# Side-chain swaps in a nanobody against a stress-response A/B barrel protein

The target was a stress-response A/B barrel domain-containing protein from Verrucomicrobiota.

Target sequence: MVHHVVLFKLKPEVTPARIEEMMMNTRMQLLKIPEVLSIKCGKRIDPELPWPFFIAIDFESMDKFEIFREDPIQVKFMEEVIKPNTADSLSLDFEMDPGKDVRFS

Starting nanobody, numbered sequentially along the chain: QVQLQESGGGLVQAGGSLRLSCAASAALPSDVFMGWYRQAPGKERAAAAAASGGGSTWAADSVKGRFTISRDNAKNTVYLQMNSLKPEDTAVYYCAALDEDDPDKIYWGQGTQVTVSS

Predicted complex (target, then binder):
Amino acid sequence: MVHHVVLFKLKPEVTPARIEEMMMNTRMQLLKIPEVLSIKCGKRIDPELPWPFFIAIDFESMDKFEIFREDPIQVKFMEEVIKPNTADSLSLDFEMDPGKDVRFS
Amino acid sequence: QVQLQESGGGLVQAGGSLRLSCAASAALPSDVFMGWYRQAPGKERAAAAAASGGGSTWAADSVKGRFTISRDNAKNTVYLQMNSLKPEDTAVYYCAALDEDDPDKIYWGQGTQVTVSS
Repeated sequence: MVHHVVLFKLKPEVTPARIEEMMMNTRMQLLKIPEVLSIKCGKRIDPELPWPFFIAIDFESMDKFEIFREDPIQVKFMEEVIKPNTADSLSLDFEMDPGKDVRFS
Repeated sequence: QVQLQESGGGLVQAGGSLRLSCAASAALPSDVFMGWYRQAPGKERAAAAAASGGGSTWAADSVKGRFTISRDNAKNTVYLQMNSLKPEDTAVYYCAALDEDDPDKIYWGQGTQVTVSS
């Protein structure tokens, strides 16, 4: 299982209310994508620290993640929700189940 | 298994209003969103509006200002008030419950037809 975690820096005009809308929109759009196993979104507890917003998505494999990346729903979500509200991102991929036979490629 | 039952669809003239209802067969956890998707002829099912158990709401830009979602947790029911309807709002409207921890992720209603004539 792959954990895909993206941390975001937000544009200055983005308010806490806008972040709430982004979290709801993320689930409404991306849970429809078959390769997505689960989604977590969150706000940083201390808003003065960098990276105030994150999205975490689980995939069965890196191959499933690559299919997700090209899905028209995901592409449109990036263009309409993420890019207008974010200044930077940091994408991290993690193996979830140490000791299971998980293949990396 | 939670079942979702929609009602309130029908035929309406442009500029008119409809109110859709969706009742869940059992109480849903507070972290489960209820919402509405719609599928126009020849199009993919698209997200329209959502409400959390905690009172937060969201609406897609295409319907913001015209559609208002509300949720009555005591009745396990979500409502979609649809105002200033346009012919492009013609679609099958599906109630949904979003449970991201379930393998199926989204529970769907049967759908209700909304037809907006010019």

All structures and binding effects described here were model predictions, and experiments might show something different.

## 1. D102F

The swap D102F, in the binder's CDR3, was predicted to improve binding, and the variant became the template, the design on which further swaps were made. Neither aspartate nor phenylalanine held a steady contact with the target, so the contacts left the gain unexplained.

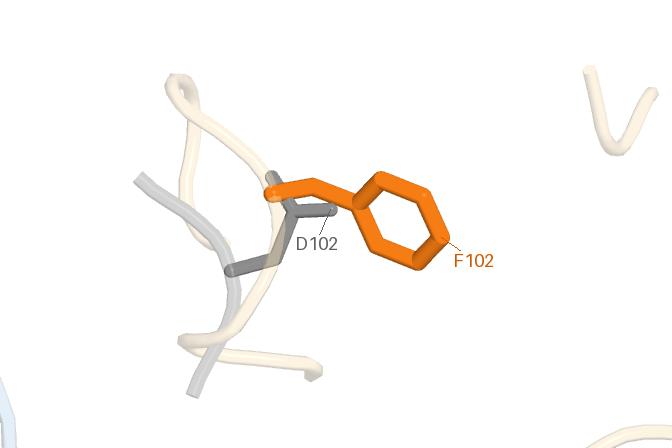
D102F, with the old side chain gray and the new one orange; target residues, blue in close-ups, were too distant to draw. The close-ups each come from a single predicted structure, whose polar contacts are dashed; some don't hold up in repeat predictions, and the text doesn't count them.

## 2. D31S

With D31S in CDR1, predicted affinity decreased, and the template was kept. Neither residue engaged the target steadily, suggesting an indirect effect. Although binder P103 gained contacts, binder K64 lost its salt bridge to target E21, binder W58 and L98 lost some packing, and binder D61 approached the like charge of target E80.

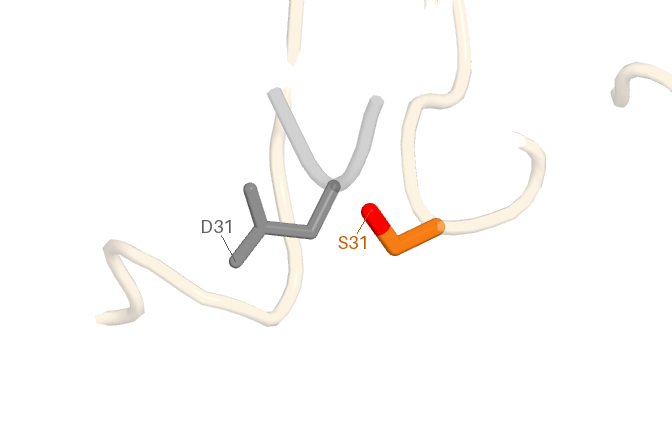
D31S, with no target residue near enough to draw.

## 3. K105R

K105R in CDR3 was expected to reduce affinity sharply and was discarded. The lysine had hydrogen-bonded to the backbone of target L31, I33 and V36, whereas arginine only grazed L31. Since the charge was conserved, the broad guanidinium group probably fitted this site less well than a compact amino group.

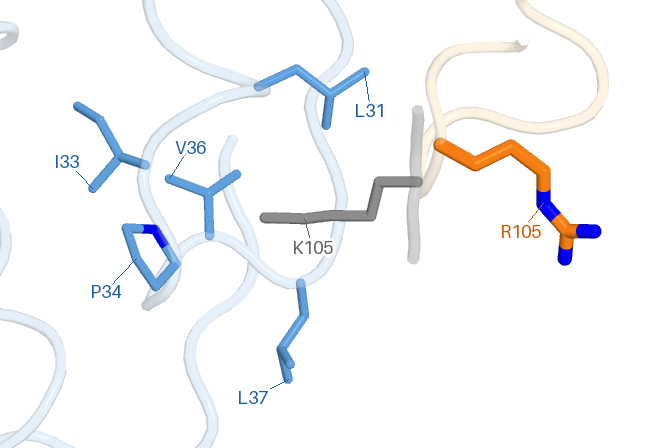
K105R beside target L31, I33, P34, V36 and L37.

## 4. S52W

The CDR2 swap S52W was far inferior to the template by the score. Serine had just brushed target M24, but the variant docked differently, with tryptophan lying against target V75 and K76 and hydrogen-bonding to E79. The indole may have been too bulky for the original arrangement.

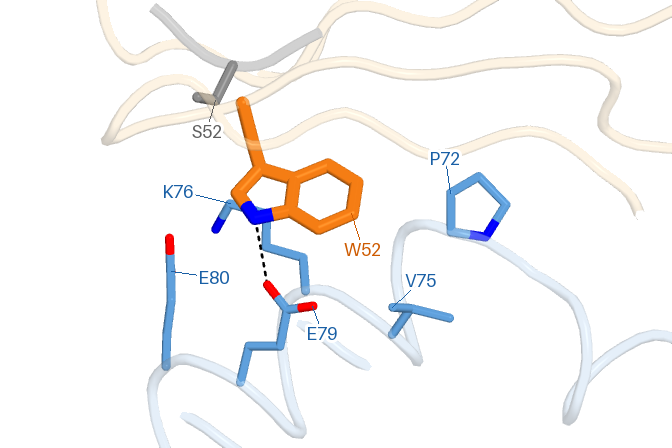
S52W with target P72, V75, K76, E79 and E80, the old binder laid onto the new pose.

## 5. F33L+S52T+I106L

F33L+S52T+I106L, one swap in each CDR, was predicted to impair binding and was not retained. Binder L33 added target M28 to the phenylalanine's contacts with M24 and R27, binder T52 rested on target M24, and binder L106 still met target L31 and K32. Binder D101 gained a salt bridge to target K40, while binder E100 lost a hydrogen bond to the target I39 backbone. These mixed changes singled out no cause.

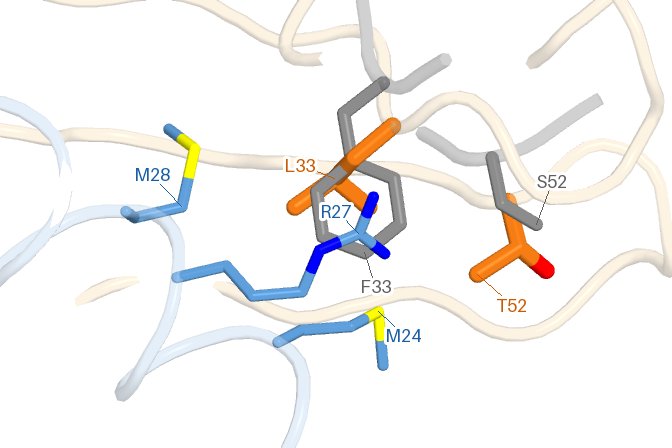
F33L+S52T near target M24, R27 and M28.

## 6. S52Q+E100S

Predicted affinity decreased greatly with S52Q+E100S, leaving the template unchanged. Glutamine, like serine, scarcely reached target M24. In CDR3, however, E100 had formed a salt bridge with target R27, packed against L31 and S38 and bonded to the I39 backbone, whereas the short serine only skimmed R27. That loss was a plausible cause, although the swaps were not separated.

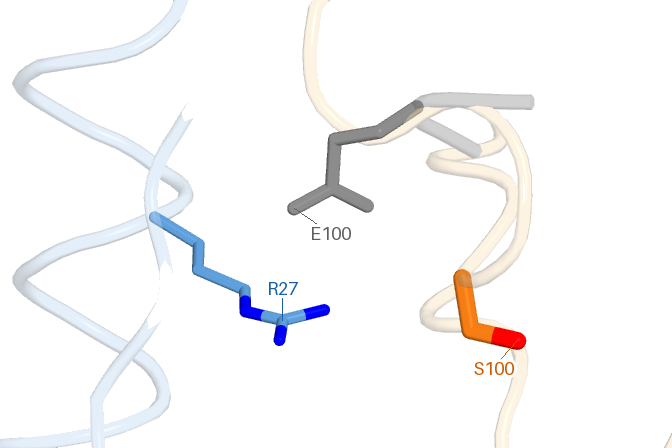
E100S with target R27, the old binder superimposed on the new pose.

## 7. F33K+T57L

F33K+T57L was predicted to be severely damaging and was dropped. In the template, F33 of CDR1 lay against target M24 and R27, while T57 of CDR2 hardly touched M24. The variant could not be placed reliably. Putting a charge near the target arginine may have contributed, though neither swap was tested alone.

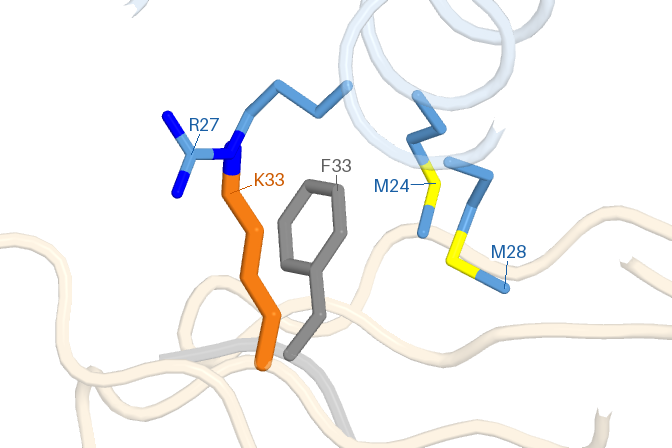
F33K with target M24, R27 and M28, the variant laid onto the earlier pose.

## 8. L28I+F33Y+D104S

L28I+F33Y+D104S was expected to enhance affinity, and all three swaps entered the template. In CDR1, position 28 still lacked steady contacts, and Y33 preserved the aromatic packing against target M24 and R27. In CDR3, S104 formed a backbone-to-backbone hydrogen bond with target L37, which the aspartate had not engaged. Binder F102 now met target M1, L37 and S38, while binder E100 released target L31, S38 and I39. The loop may have settled better along the target strand, but no single swap could be credited.

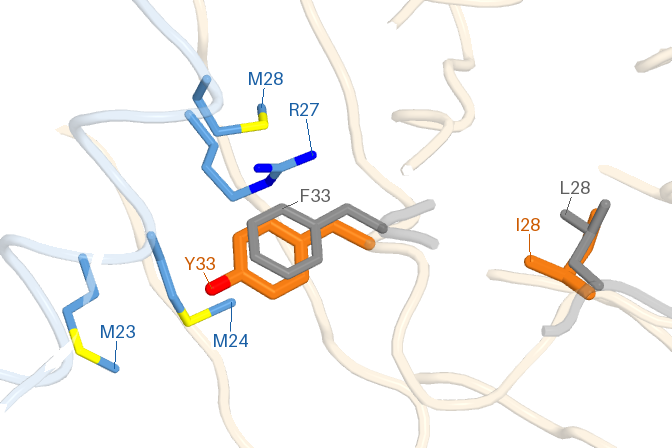
L28I+F33Y with target M23, M24, R27 and M28.

## 9. L98F

L98F in CDR3 was predicted to impair binding substantially, so leucine stayed. Both side chains contacted target R27, M28 and L31, leaving the difference unexplained; the larger, rigid ring perhaps suited this helical surface poorly.

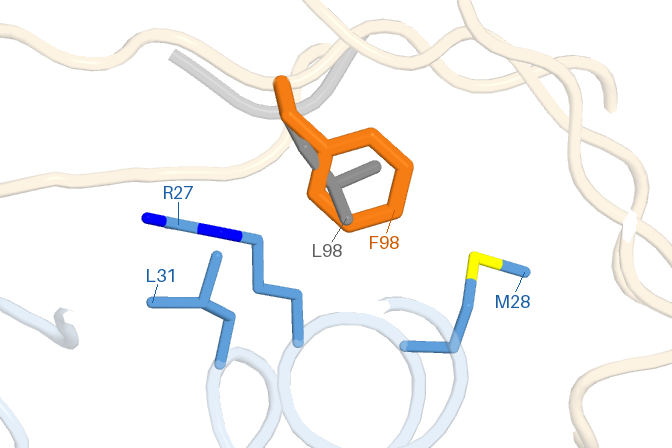
L98F against target R27, M28 and L31.

## 10. W58N

By the score, W58N in CDR2 was far inferior to the template. Tryptophan had spanned target E21, M24, N25 and M28, and with asparagine no dependable binding mode emerged. A small polar amide presumably could not replace the indole's broad cover of the helix.

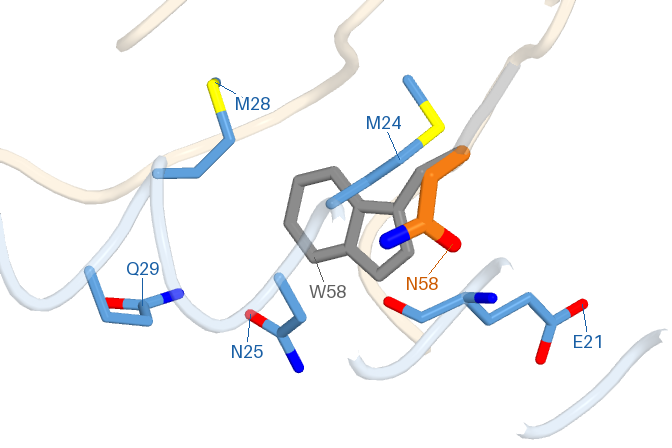
W58N overlaid on the earlier pose, with target E21, M24, N25, M28 and Q29.

## 11. A50V+S52K

The CDR2 pair A50V+S52K was expected to reduce affinity markedly and was set aside. Valine added target M24 to alanine's contact with M28, lysine pressed more closely on M24 than serine had, and binder S56 also reached it. The added contacts may have reflected crowding around this methionine.

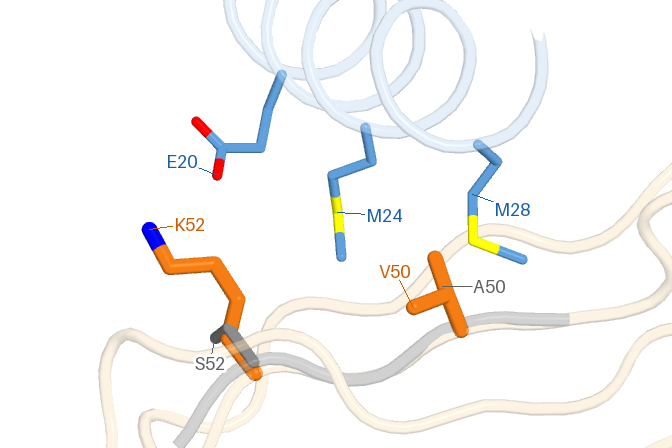
A50V+S52K near target E20, M24 and M28.

## 12. W58T

After W58T, predicted affinity decreased steeply, and the template kept its tryptophan. Threonine still met target E21 and M24 but no longer N25 or M28. Together with step 10, this suggested that the position needed a side chain large enough to span successive helical turns.

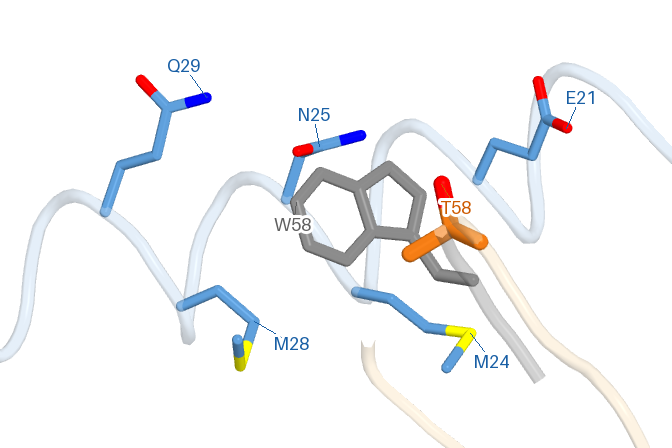
W58T beside target E21, M24, N25, M28 and Q29.

## 13. Y33D+W58N+S104L

Y33D+W58N+S104L was predicted to be highly damaging and was not adopted. It removed two aromatic rings from the surface facing target M24 and replaced the serine whose backbone bonded to target L37. The resulting complex was uncertain. Because W58N alone had had a similar effect, little could be inferred about its companions.

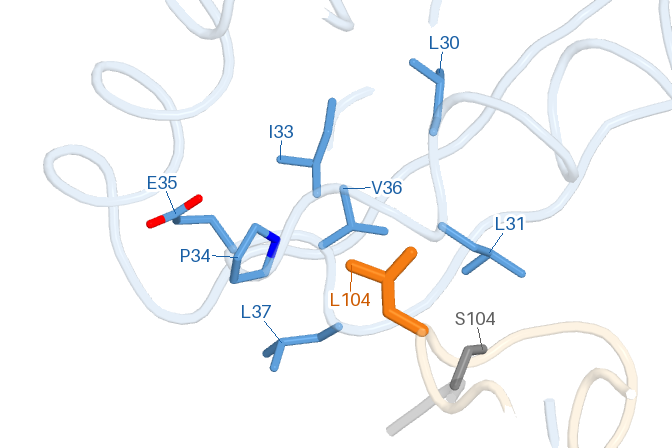
S104L laid onto the earlier pose, with target L30, L31, I33, P34, E35, V36 and L37.

## 14. F102G

F102G was predicted to be tolerated, with essentially no change, and the template remained as it was. Glycine gave up the ring's contacts with target M1, L37, S38, D58 and V102, and binder P103 and S104 lost their hold on L37. New contacts may have compensated: binder S56 with target E20, binder E100 with target S38, and binder K105 with the target L31 backbone.

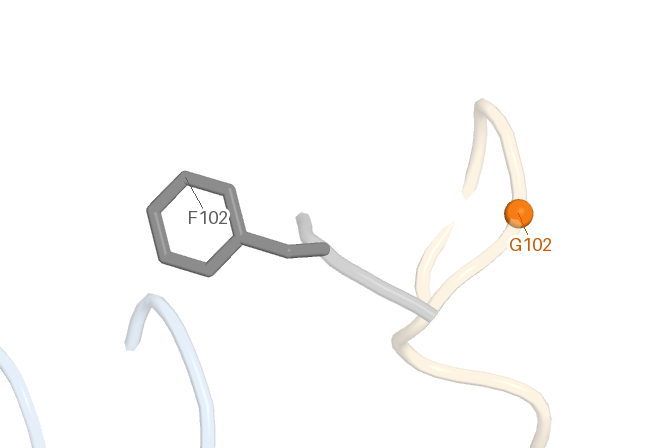
F102G, with the old binder laid onto the new pose and no target residue close enough to show.

## 15. D31S+D99G

D31S+D99G was predicted to be advantageous and was carried forward. Binder position 31 again made no steady contact. In CDR3, D99 had only grazed target R27, whereas G99 hydrogen-bonded to it through the backbone, and binder E100 lost its salt bridge to that arginine. Binder A50 and S56 also gained contact with target M24. Glycine's flexibility was a plausible explanation, given step 2, but D99G was never tested alone.

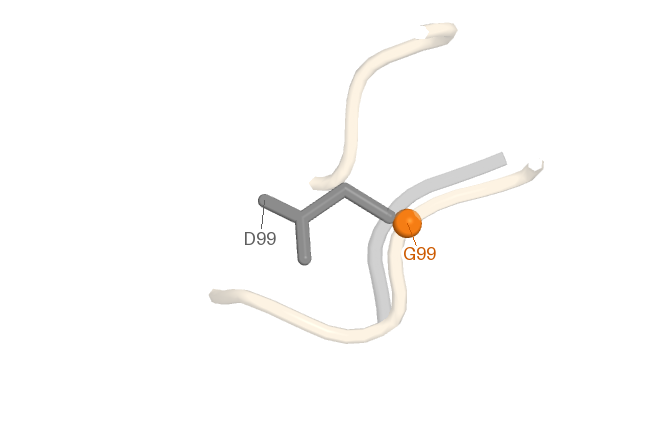
D99G, with no target residue near enough to be drawn.

## 16. S52L

S52L was inferior by the score, and serine was retained. Leucine made equally slight contact with target M24, while binder A50 and S56 lost theirs. This apparently outweighed new packing of binder Y33 against target M28 and binder S104 against target L31, consistent with limited room at position 52.

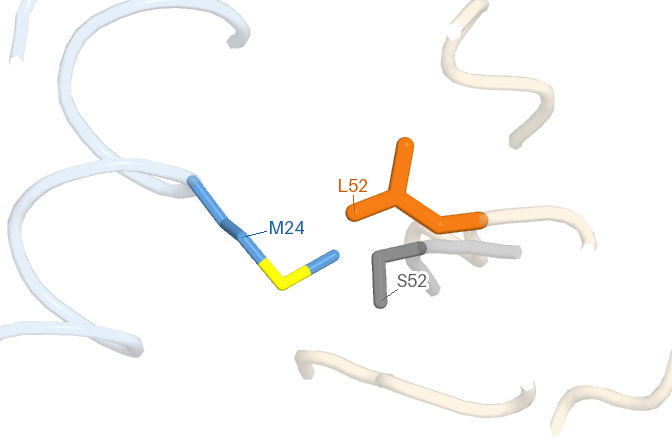
S52L next to target M24.

## 17. G35F

G35F in CDR1 was predicted to impair binding severely and was rejected. Glycine had sat just within reach of target M28, and the variant had no reliable placement. The ring probably occupied space needed by the target helix.

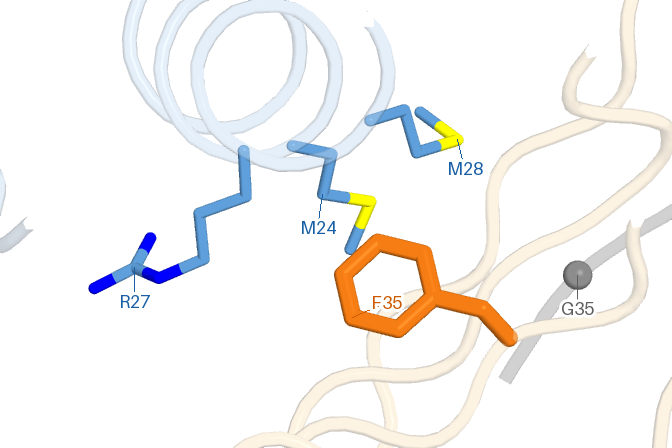
G35F with target M24, R27 and M28.

## The resulting design and the target's preferences

The best design came from step 15 and carried L28I+D31S+F33Y+D99G+D102F+D104S. It was far superior to the start by the score, and its interface was predicted with confidence.

Final sequence: QVQLQESGGGLVQAGGSLRLSCAASAAIPSSVYMGWYRQAPGKERAAAAAASGGGSTWAADSVKGRFTISRDNAKNTVYLQMNSLKPEDTAVYYCAALGEDFPSKIYWGQGTQVTVSS

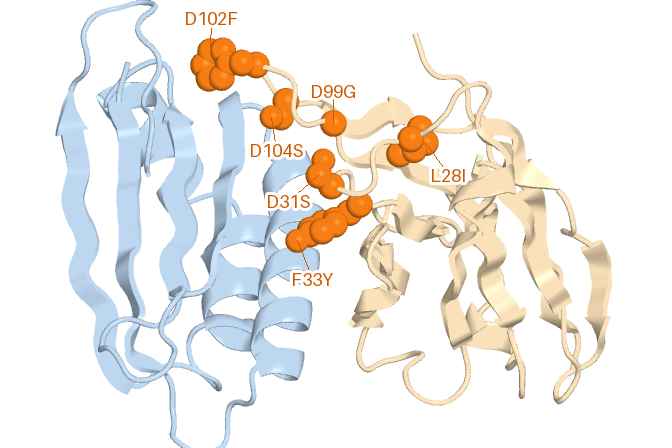
The final complex, with the target pale blue, the binder pale orange and side chains differing from the start as orange spheres.

The predictions favored hydrophobic cover of target M24, R27, M28 and L31, supplied by a binder with an aromatic ring at 33, tryptophan at 58 and leucine at 98. Binder I106 and framework Y37, R45 and A47 extended the interface from target M28 to K32, and binder K64 paired with target E21. In CDR3, the favored design used backbone hydrogen bonds from small residues, G99 to target R27 and S104 to target L37, whereas the ring at 102 appeared dispensable despite its contacts.

The predictions also favored keeping binder G35, A50 and S52 small, although A50 was changed only in combination. They disfavored arginine at 105, phenylalanine at 98, small polar residues at 58, combinations that removed the ring at 33, and added bulk facing target M24 and M28.